# Fitting a two-helix minibinder to a bacterial globin

A tyrosine stands out among the nonpolar side chains of this site, offering a binder both a ring to lean on and a hydroxyl to hydrogen-bond with. It belongs to the target, a globin from Alphaproteobacteria.

Target sequence: MHDDQIGLLETSFAELSTDRDAAAALFYERLFVLDPALKRLFGDTDMAGQGQKLFAALDLVVASLRHLDKVVPVLEQLAVRHVHYGVRDAHYATVGAALIETLSLYFGPRFSMELRRAWSDAYEVVAGVMIAAAHGVTAEADVAGNLLSRPAFAGAL

Starting binder, 64 residues: SEEEEWREFMRRQEETWRRFKELYRKWKRGEATEEEEIELKALFIILFEMASEALYIAEKRRQQ

This is the structural model for those sequences.
């Protein structure tokens, strides 16, 4: 990430943070358009509360991007409880698409190509950290003896 | 079961959210240590990307 991209994120985050409940609701609406079955899984869940979880810390996003080298080792340690190894690049890409579409709708004409690229690059950094953490979890599982099940399991499918 | 998998996902999200809120309140007050701030950032990433895990669960159910 270039410093000028981070500056664009900081400015747009400041504006978005005044409307974070609306942004979060729009994000879930876009996500449900991309995967309608997900809406059924949530069922009667309080979606405002779900949005708060995802958008509560917009002021942290920029700080996280500047210091990811310190975050990755801790994220890898936490991933054992929180990352399902079946999550693939395509799932991360769909979330990224929902995020970018949300921002496009929220900012409208002000969502310049430069701002779009900055947010896309920021999301790719975050997704890359999650993918690296999942690989670390998978590698540790392989060392711990999952090798005995992998060839037979892969061949059975 | 599929219902157990979703309930376990929701339980993990709520557990992660409770820890996040604890650290976020400290951070907003200026009381978080450097280690707590790093953990807070990691928890935010996990919370946001749990949307990806939700999509994975939805995909598996569609394939049945």
């Amino acid at each position: 990430m270039h410093d000028d991209q981070i500056g664009l994120l900081e400015t747009s985050f400041a504006e978005l943070s005044t409307d974070r409940d609306a942004a979060a609701a729009l994000f879930y609406e876009r996500l449900f358009v991309l995967d309608p079955a997900l809406k059924r899984l949530f069922g009667d869940t309080d979606m405002a509360g779900q949005g708060q979880k995802l958008f509560a810390a917009l002021d942290l996003v920029v700080a996280s991007l500047r210091h990811l080298d310190k975050v990755v080792p801790v994220l890898e340690q936490l991933a054992v409880r929180h990352v399902h190894y079946g999550v693939r690049d395509a799932h991360y890409a769909t979330v990224g698409a929902a995020l970018i579409e949300t921002l496009s709708l929220y900012f409208g004409p002000r969502f310049s190509m430069e701002l779009r690229r900055a947010w896309s690059d920021a999301y790719e950094v975050v997704a890359g950290v999650m993918i690296a953490a999942a690989h670390g979890v998978t590698a540790e599982a392989d060392v711990a003896g999952n090798l005995l099940s992998r060839p037979a399991f892969a061949g059975a499918l | 079961s599929e219902e157990e998998e979703w309930r376990e996902f929701m339980r993990r999200q709520e557990e992660t959210w409770r820890r996040f809120k604890e650290l976020y309140r400290k951070w907003k007050r200026g009381e978080a240590t450097e280690e707590e701030e790093i953990e807070l950032k990691a928890l935010f990433i996990i919370l946001f990307e749990m949307a990806s895990e939700a999509l994975y669960i939805a995909e598996k159910r569609r394939q049945q």

All structures and effects here come from a model that predicts and scores the interface, not from measurement. Each mutant is compared with the parent, the best design so far.

## The surface around target L60

What follows from W to Y at position 27 and L to A at position 40?

Prediction: The mutant scores above the start and becomes the parent. Both old side chains, one from each binder helix, rest on target L60. Y27 keeps that contact but leaves target D59, A40 only grazes L60, and binder R12 loses its hydrogen bond to the backbone of target H82. Less bulk may suit this spot, though neither change is tested alone.

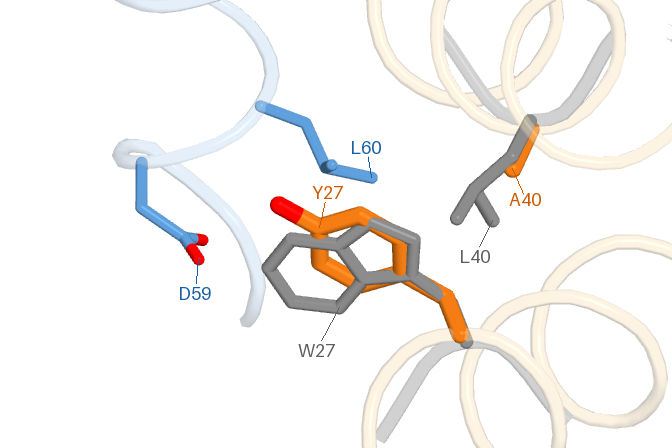
W to Y at position 27 and L to A at position 40 beside target D59 and L60, with old side chains gray, new ones orange and target residues blue. Each close-up shows one of several predicted models, with close polar atoms joined by dashes; only those that persist from model to model count as bonds in the text.

## The patch at target Y28 and the interface edges

What comes of E to V at position 2, A to E at position 51 and R to A at position 61?

Prediction: Predicted binding is stronger, and all three carry forward. On the binder's second helix, A51 touched target V95, whereas E51 reaches target L54 and hydrogen-bonds to target Y28. V2 brushes target L41, which position 61 releases. Pairing a carboxylate with the tyrosine plausibly helps, but its share is not isolated.

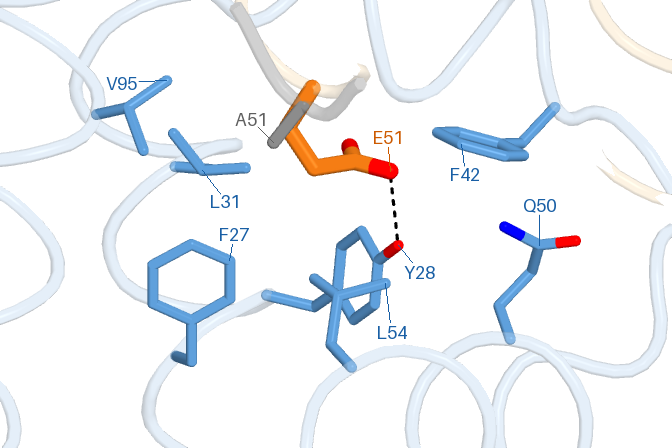
A to E at position 51, with target Y28, L54 and V95.

How about W to V at position 6, K to E at position 41 and E to L at position 59?

Prediction: The mutant scores far below the parent and is dropped. In the parent, W6 covers target L38, L41 and F42, K41 lies along target L60, A63, S64 and V71, and E59 pairs with target R88 and H91. The mutant cannot be placed reliably, so lost packing and charge pairing are only likely causes.

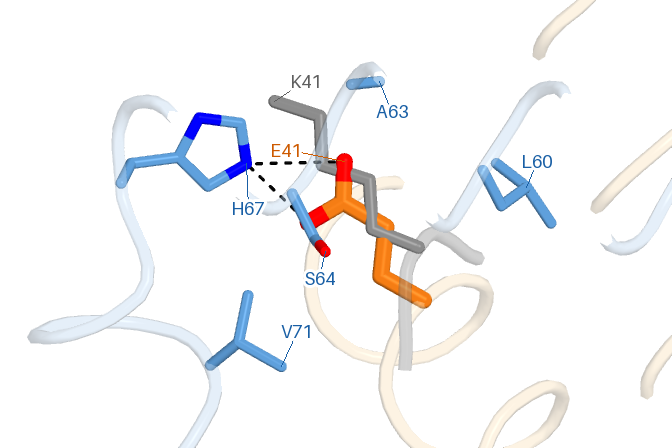
K to E at position 41, with target L60, A63, S64 and V71.

## The central groove and its flanks

What is the effect of E to D at position 39 with F to Y at position 44?

Prediction: The pair is predicted to weaken binding greatly, so the parent stays. E39 only skims target V74 and L78, while F44 sits against target residues 54 to 57 and V61. An added hydroxyl may crowd that nonpolar patch, though the mutant's placement is too uncertain to confirm this.

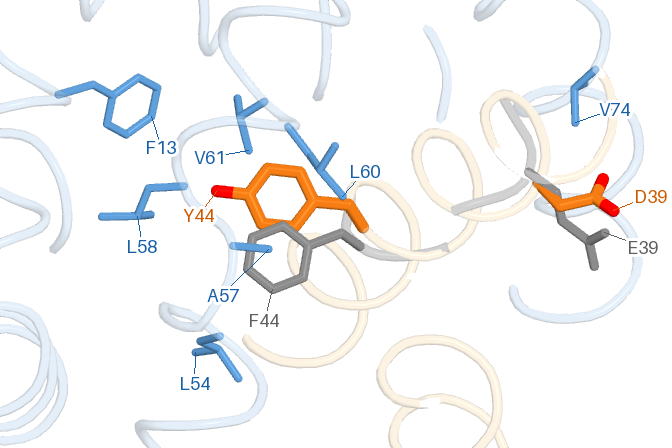
F to Y at position 44 and E to D at position 39, laid onto the parent's pose near target A57, V61 and V74.

And W to D at position 17 with E to W at position 39?

Prediction: The mutant scores level with the parent and is not kept. W39 settles on target V74, L78 and F153, while D17, on the first helix, keeps target K53 but loses Q52 and A56. The gain and loss may cancel.

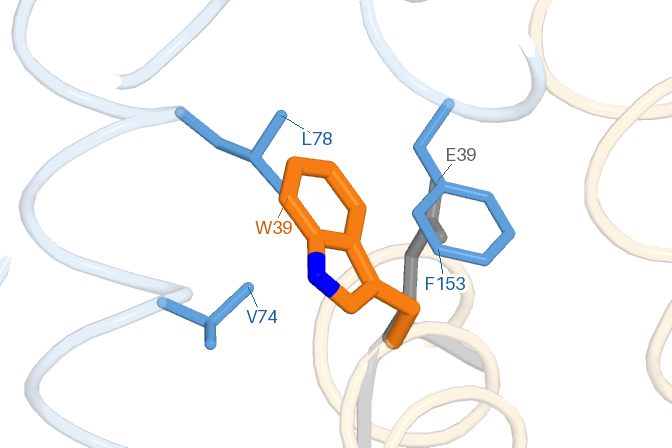
E to W at position 39, with target V74, L78 and F153.

What do F to Y at position 48 and E to P at position 51 do?

Prediction: The mutant underperforms heavily in silico and is discarded. F48 fills a pocket lined by target F27, L54, F55, V95, L99 and Y123, whereas Y48 meets only target Y123 and V126. P51 forfeits the hydrogen bond to target Y28. Burying a hydroxyl is costly and proline disrupts helices, so either could be responsible.

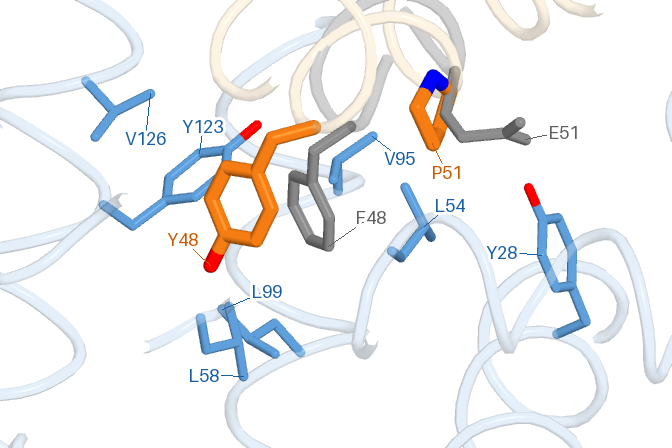
F to Y at position 48 and E to P at position 51, with target Y28, L54, V95 and Y123.

How does F to A at position 44 fare?

Prediction: This single change is predicted to strengthen binding and enters the parent. A44 touches just A57 and L60 on the target. Binder F20 and Y24 now reach target A56, and Y24 also meets target D59, suggesting that removing the ring lets this part of the first helix settle closer.

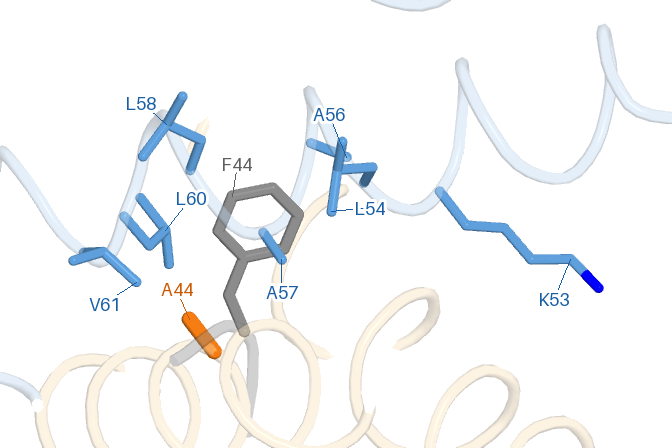
F to A at position 44, with target A56, A57, L60 and V61.

What about I to V at position 45, E to D at position 51 and S to T at position 52?

Prediction: Predicted binding is about the same, and the parent stands. V45 keeps target L75, V126 and M130, D51 still hydrogen-bonds to target Y28, and T52 adds target V87 and V95 as binder E53 and Y56 lose V87. These similar side chains appear to do similar jobs.

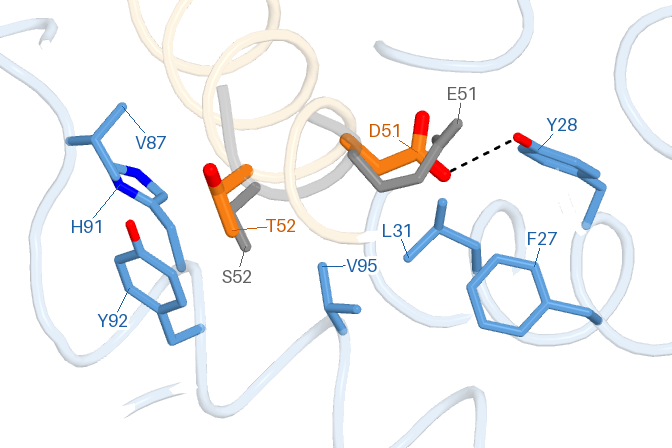
E to D at position 51 and S to T at position 52, with target Y28, V87, H91 and Y92.

Where does A to K at position 44 lead?

Prediction: Predicted binding is much weaker, so alanine stays. The binder adopts a different pose, with K44 touching target A56 in place of A57 and L60. A long, charged side chain probably cannot fit this close, nonpolar contact.

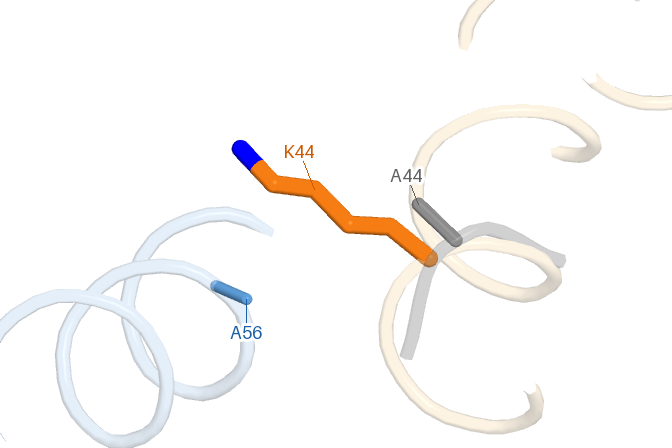
A to K at position 44 near target A56, with the old binder laid onto the new pose.

## Along target L78 and around target Y123

What results from E to K at position 39 and A to V at position 42?

Prediction: The mutant roughly ties with the parent, which is retained. K39 finds no lasting partner. V42 adds target V71 and L78, but binder I38 and L43 respectively lose them, so packing seems merely redistributed.

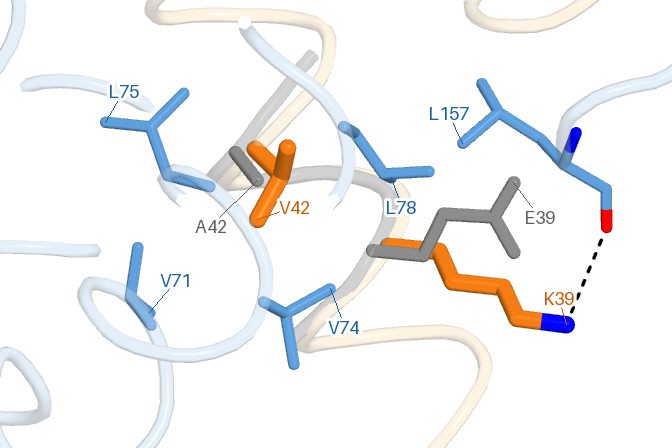
A to V at position 42 and E to K at position 39, with target V71, V74, L75 and L78.

How do E to I at position 39, I to Q at position 46 and E to M at position 49 combine?

Prediction: Computed binding hardly moves, and none is kept. I39 grazes target V74, and Q46 holds target H82 but gives up L75, L78 and M130. M49 trades a hydrogen bond to target Y123 for contact with target V126 and A127, perhaps offsetting that loss.

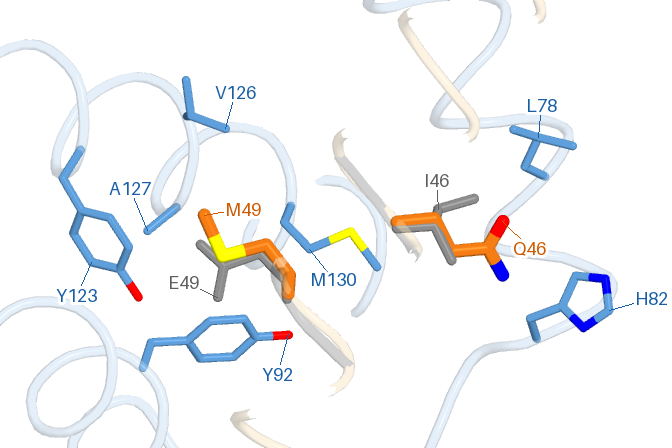
E to M at position 49 and I to Q at position 46, with target H82, Y123, V126 and M130.

What happens with L to T at position 43?

Prediction: The two perform alike in silico, and leucine stays. The shorter threonine scarcely reaches target L78, where leucine rested, so that contact seems to contribute little.

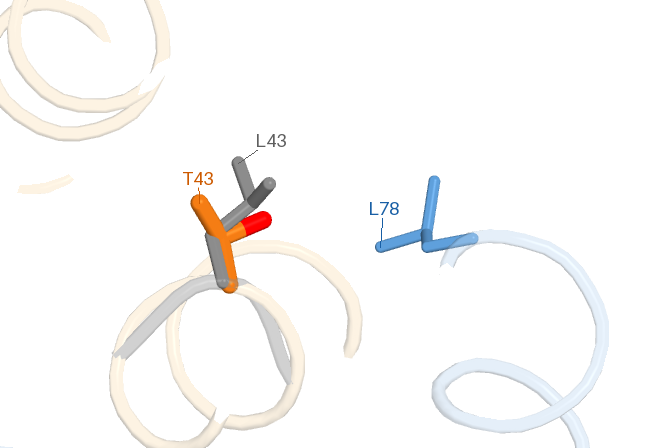
L to T at position 43, with target L78.

And with E to Q at position 39?

Prediction: The mutant scores about even and is set aside. Acid and amide both skim target V74 and L78, suggesting that the charge is dispensable.

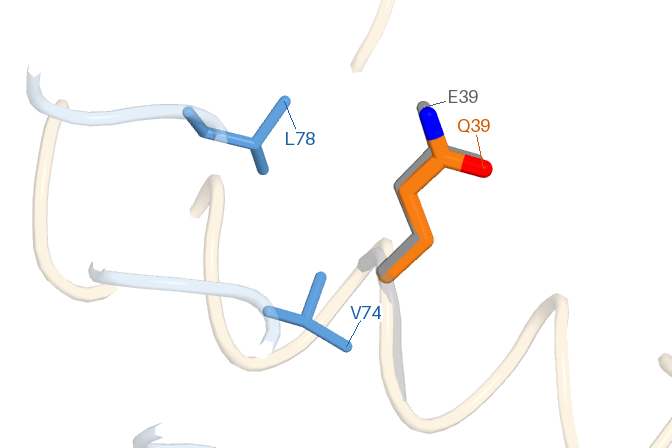
E to Q at position 39, with target V74 and L78.

What does A to G at position 42 do?

Prediction: Predicted binding is essentially unchanged, and alanine remains. Its methyl group rests on target V74 and L75, while glycine only brushes target V71, L75 and L78. That packing appears to be optional.

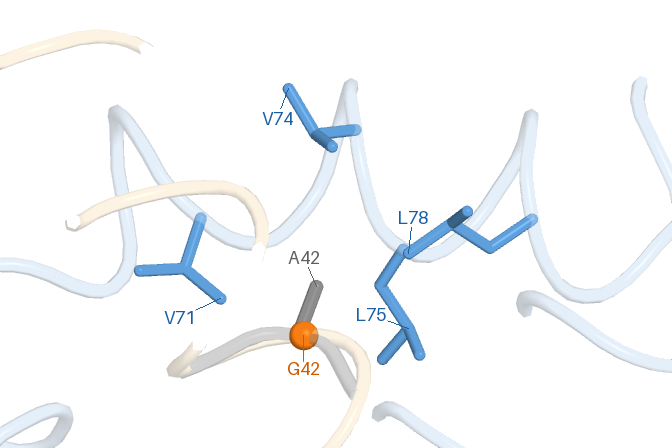
A to G at position 42, with target V71, V74, L75 and L78.

What comes of Q to M at position 13, E to L at position 39 and E to R at position 49?

Prediction: The mutant scores close to the parent without replacing it. M13 loses the hydrogen bond to target Q50, and L39 leans on target L78. R49 leaves target Y123 and hydrogen-bonds to target Y92 and the backbone of H84, which may explain why reversing the charge is tolerated.

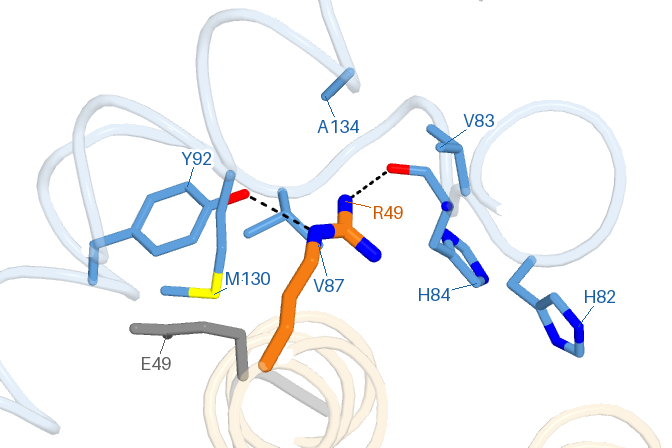
E to R at position 49, with target H84, Y92 and M130.

How do E to V at position 49 and E to K at position 53 fare?

Prediction: Modelled binding is similar, and the parent holds. V49 loses target Y123 but keeps Y92 and M130. K53 stays on target V87 and adds a hydrogen bond to the backbone of target Y85, possibly compensating.

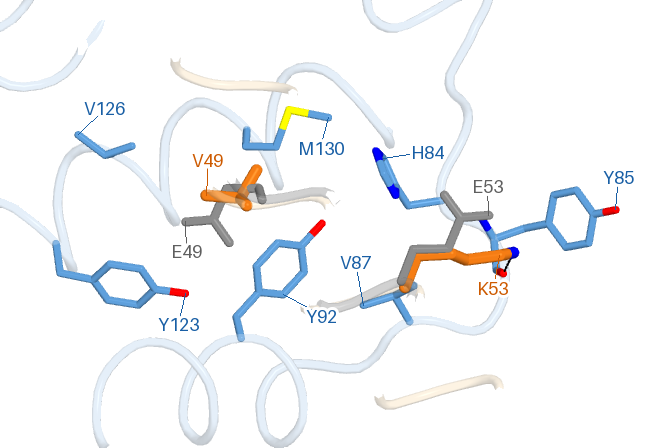
E to V at position 49 and E to K at position 53, with target Y85, V87, Y92 and M130.

## The whole interface

The best design scores far above the start and carries V2, Y27, A40, A44, E51 and A61.

Final sequence: SVEEEWREFMRRQEETWRRFKELYRKYKRGEATEEEEIEAKALAIILFEMESEALYIAEKARQQ

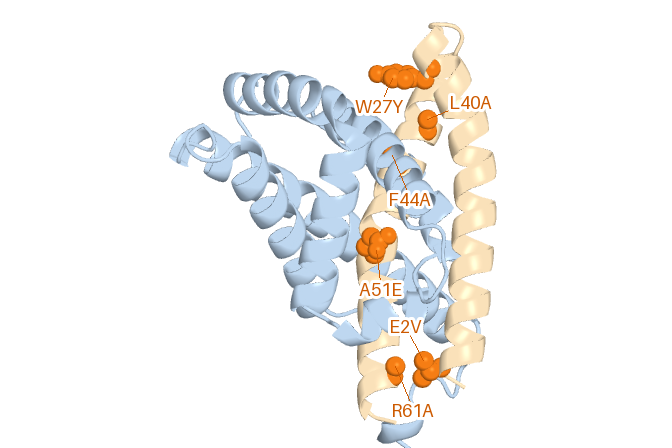
The final complex, target pale blue and binder pale orange, with side chains that differ from the start as orange spheres.

The predictions favor a second helix with a largely nonpolar core: F48 in the pocket by target L54 and L99, an aliphatic residue at 45 against target L75 and M130, and alanine at 44 opposite target A57. Beside it, they favor an acid at 51 facing target Y28 and, as a pair, the smaller Y27 and A40 near target L60. Binder W6, K41 and E59 are worth keeping, though tested only together.

Positions 39, 42, 43 and 49 tolerate varied side chains without predicted gain. The predictions argue against bulk or a lysine at 44, and against combining tyrosine at 48 with proline at 51.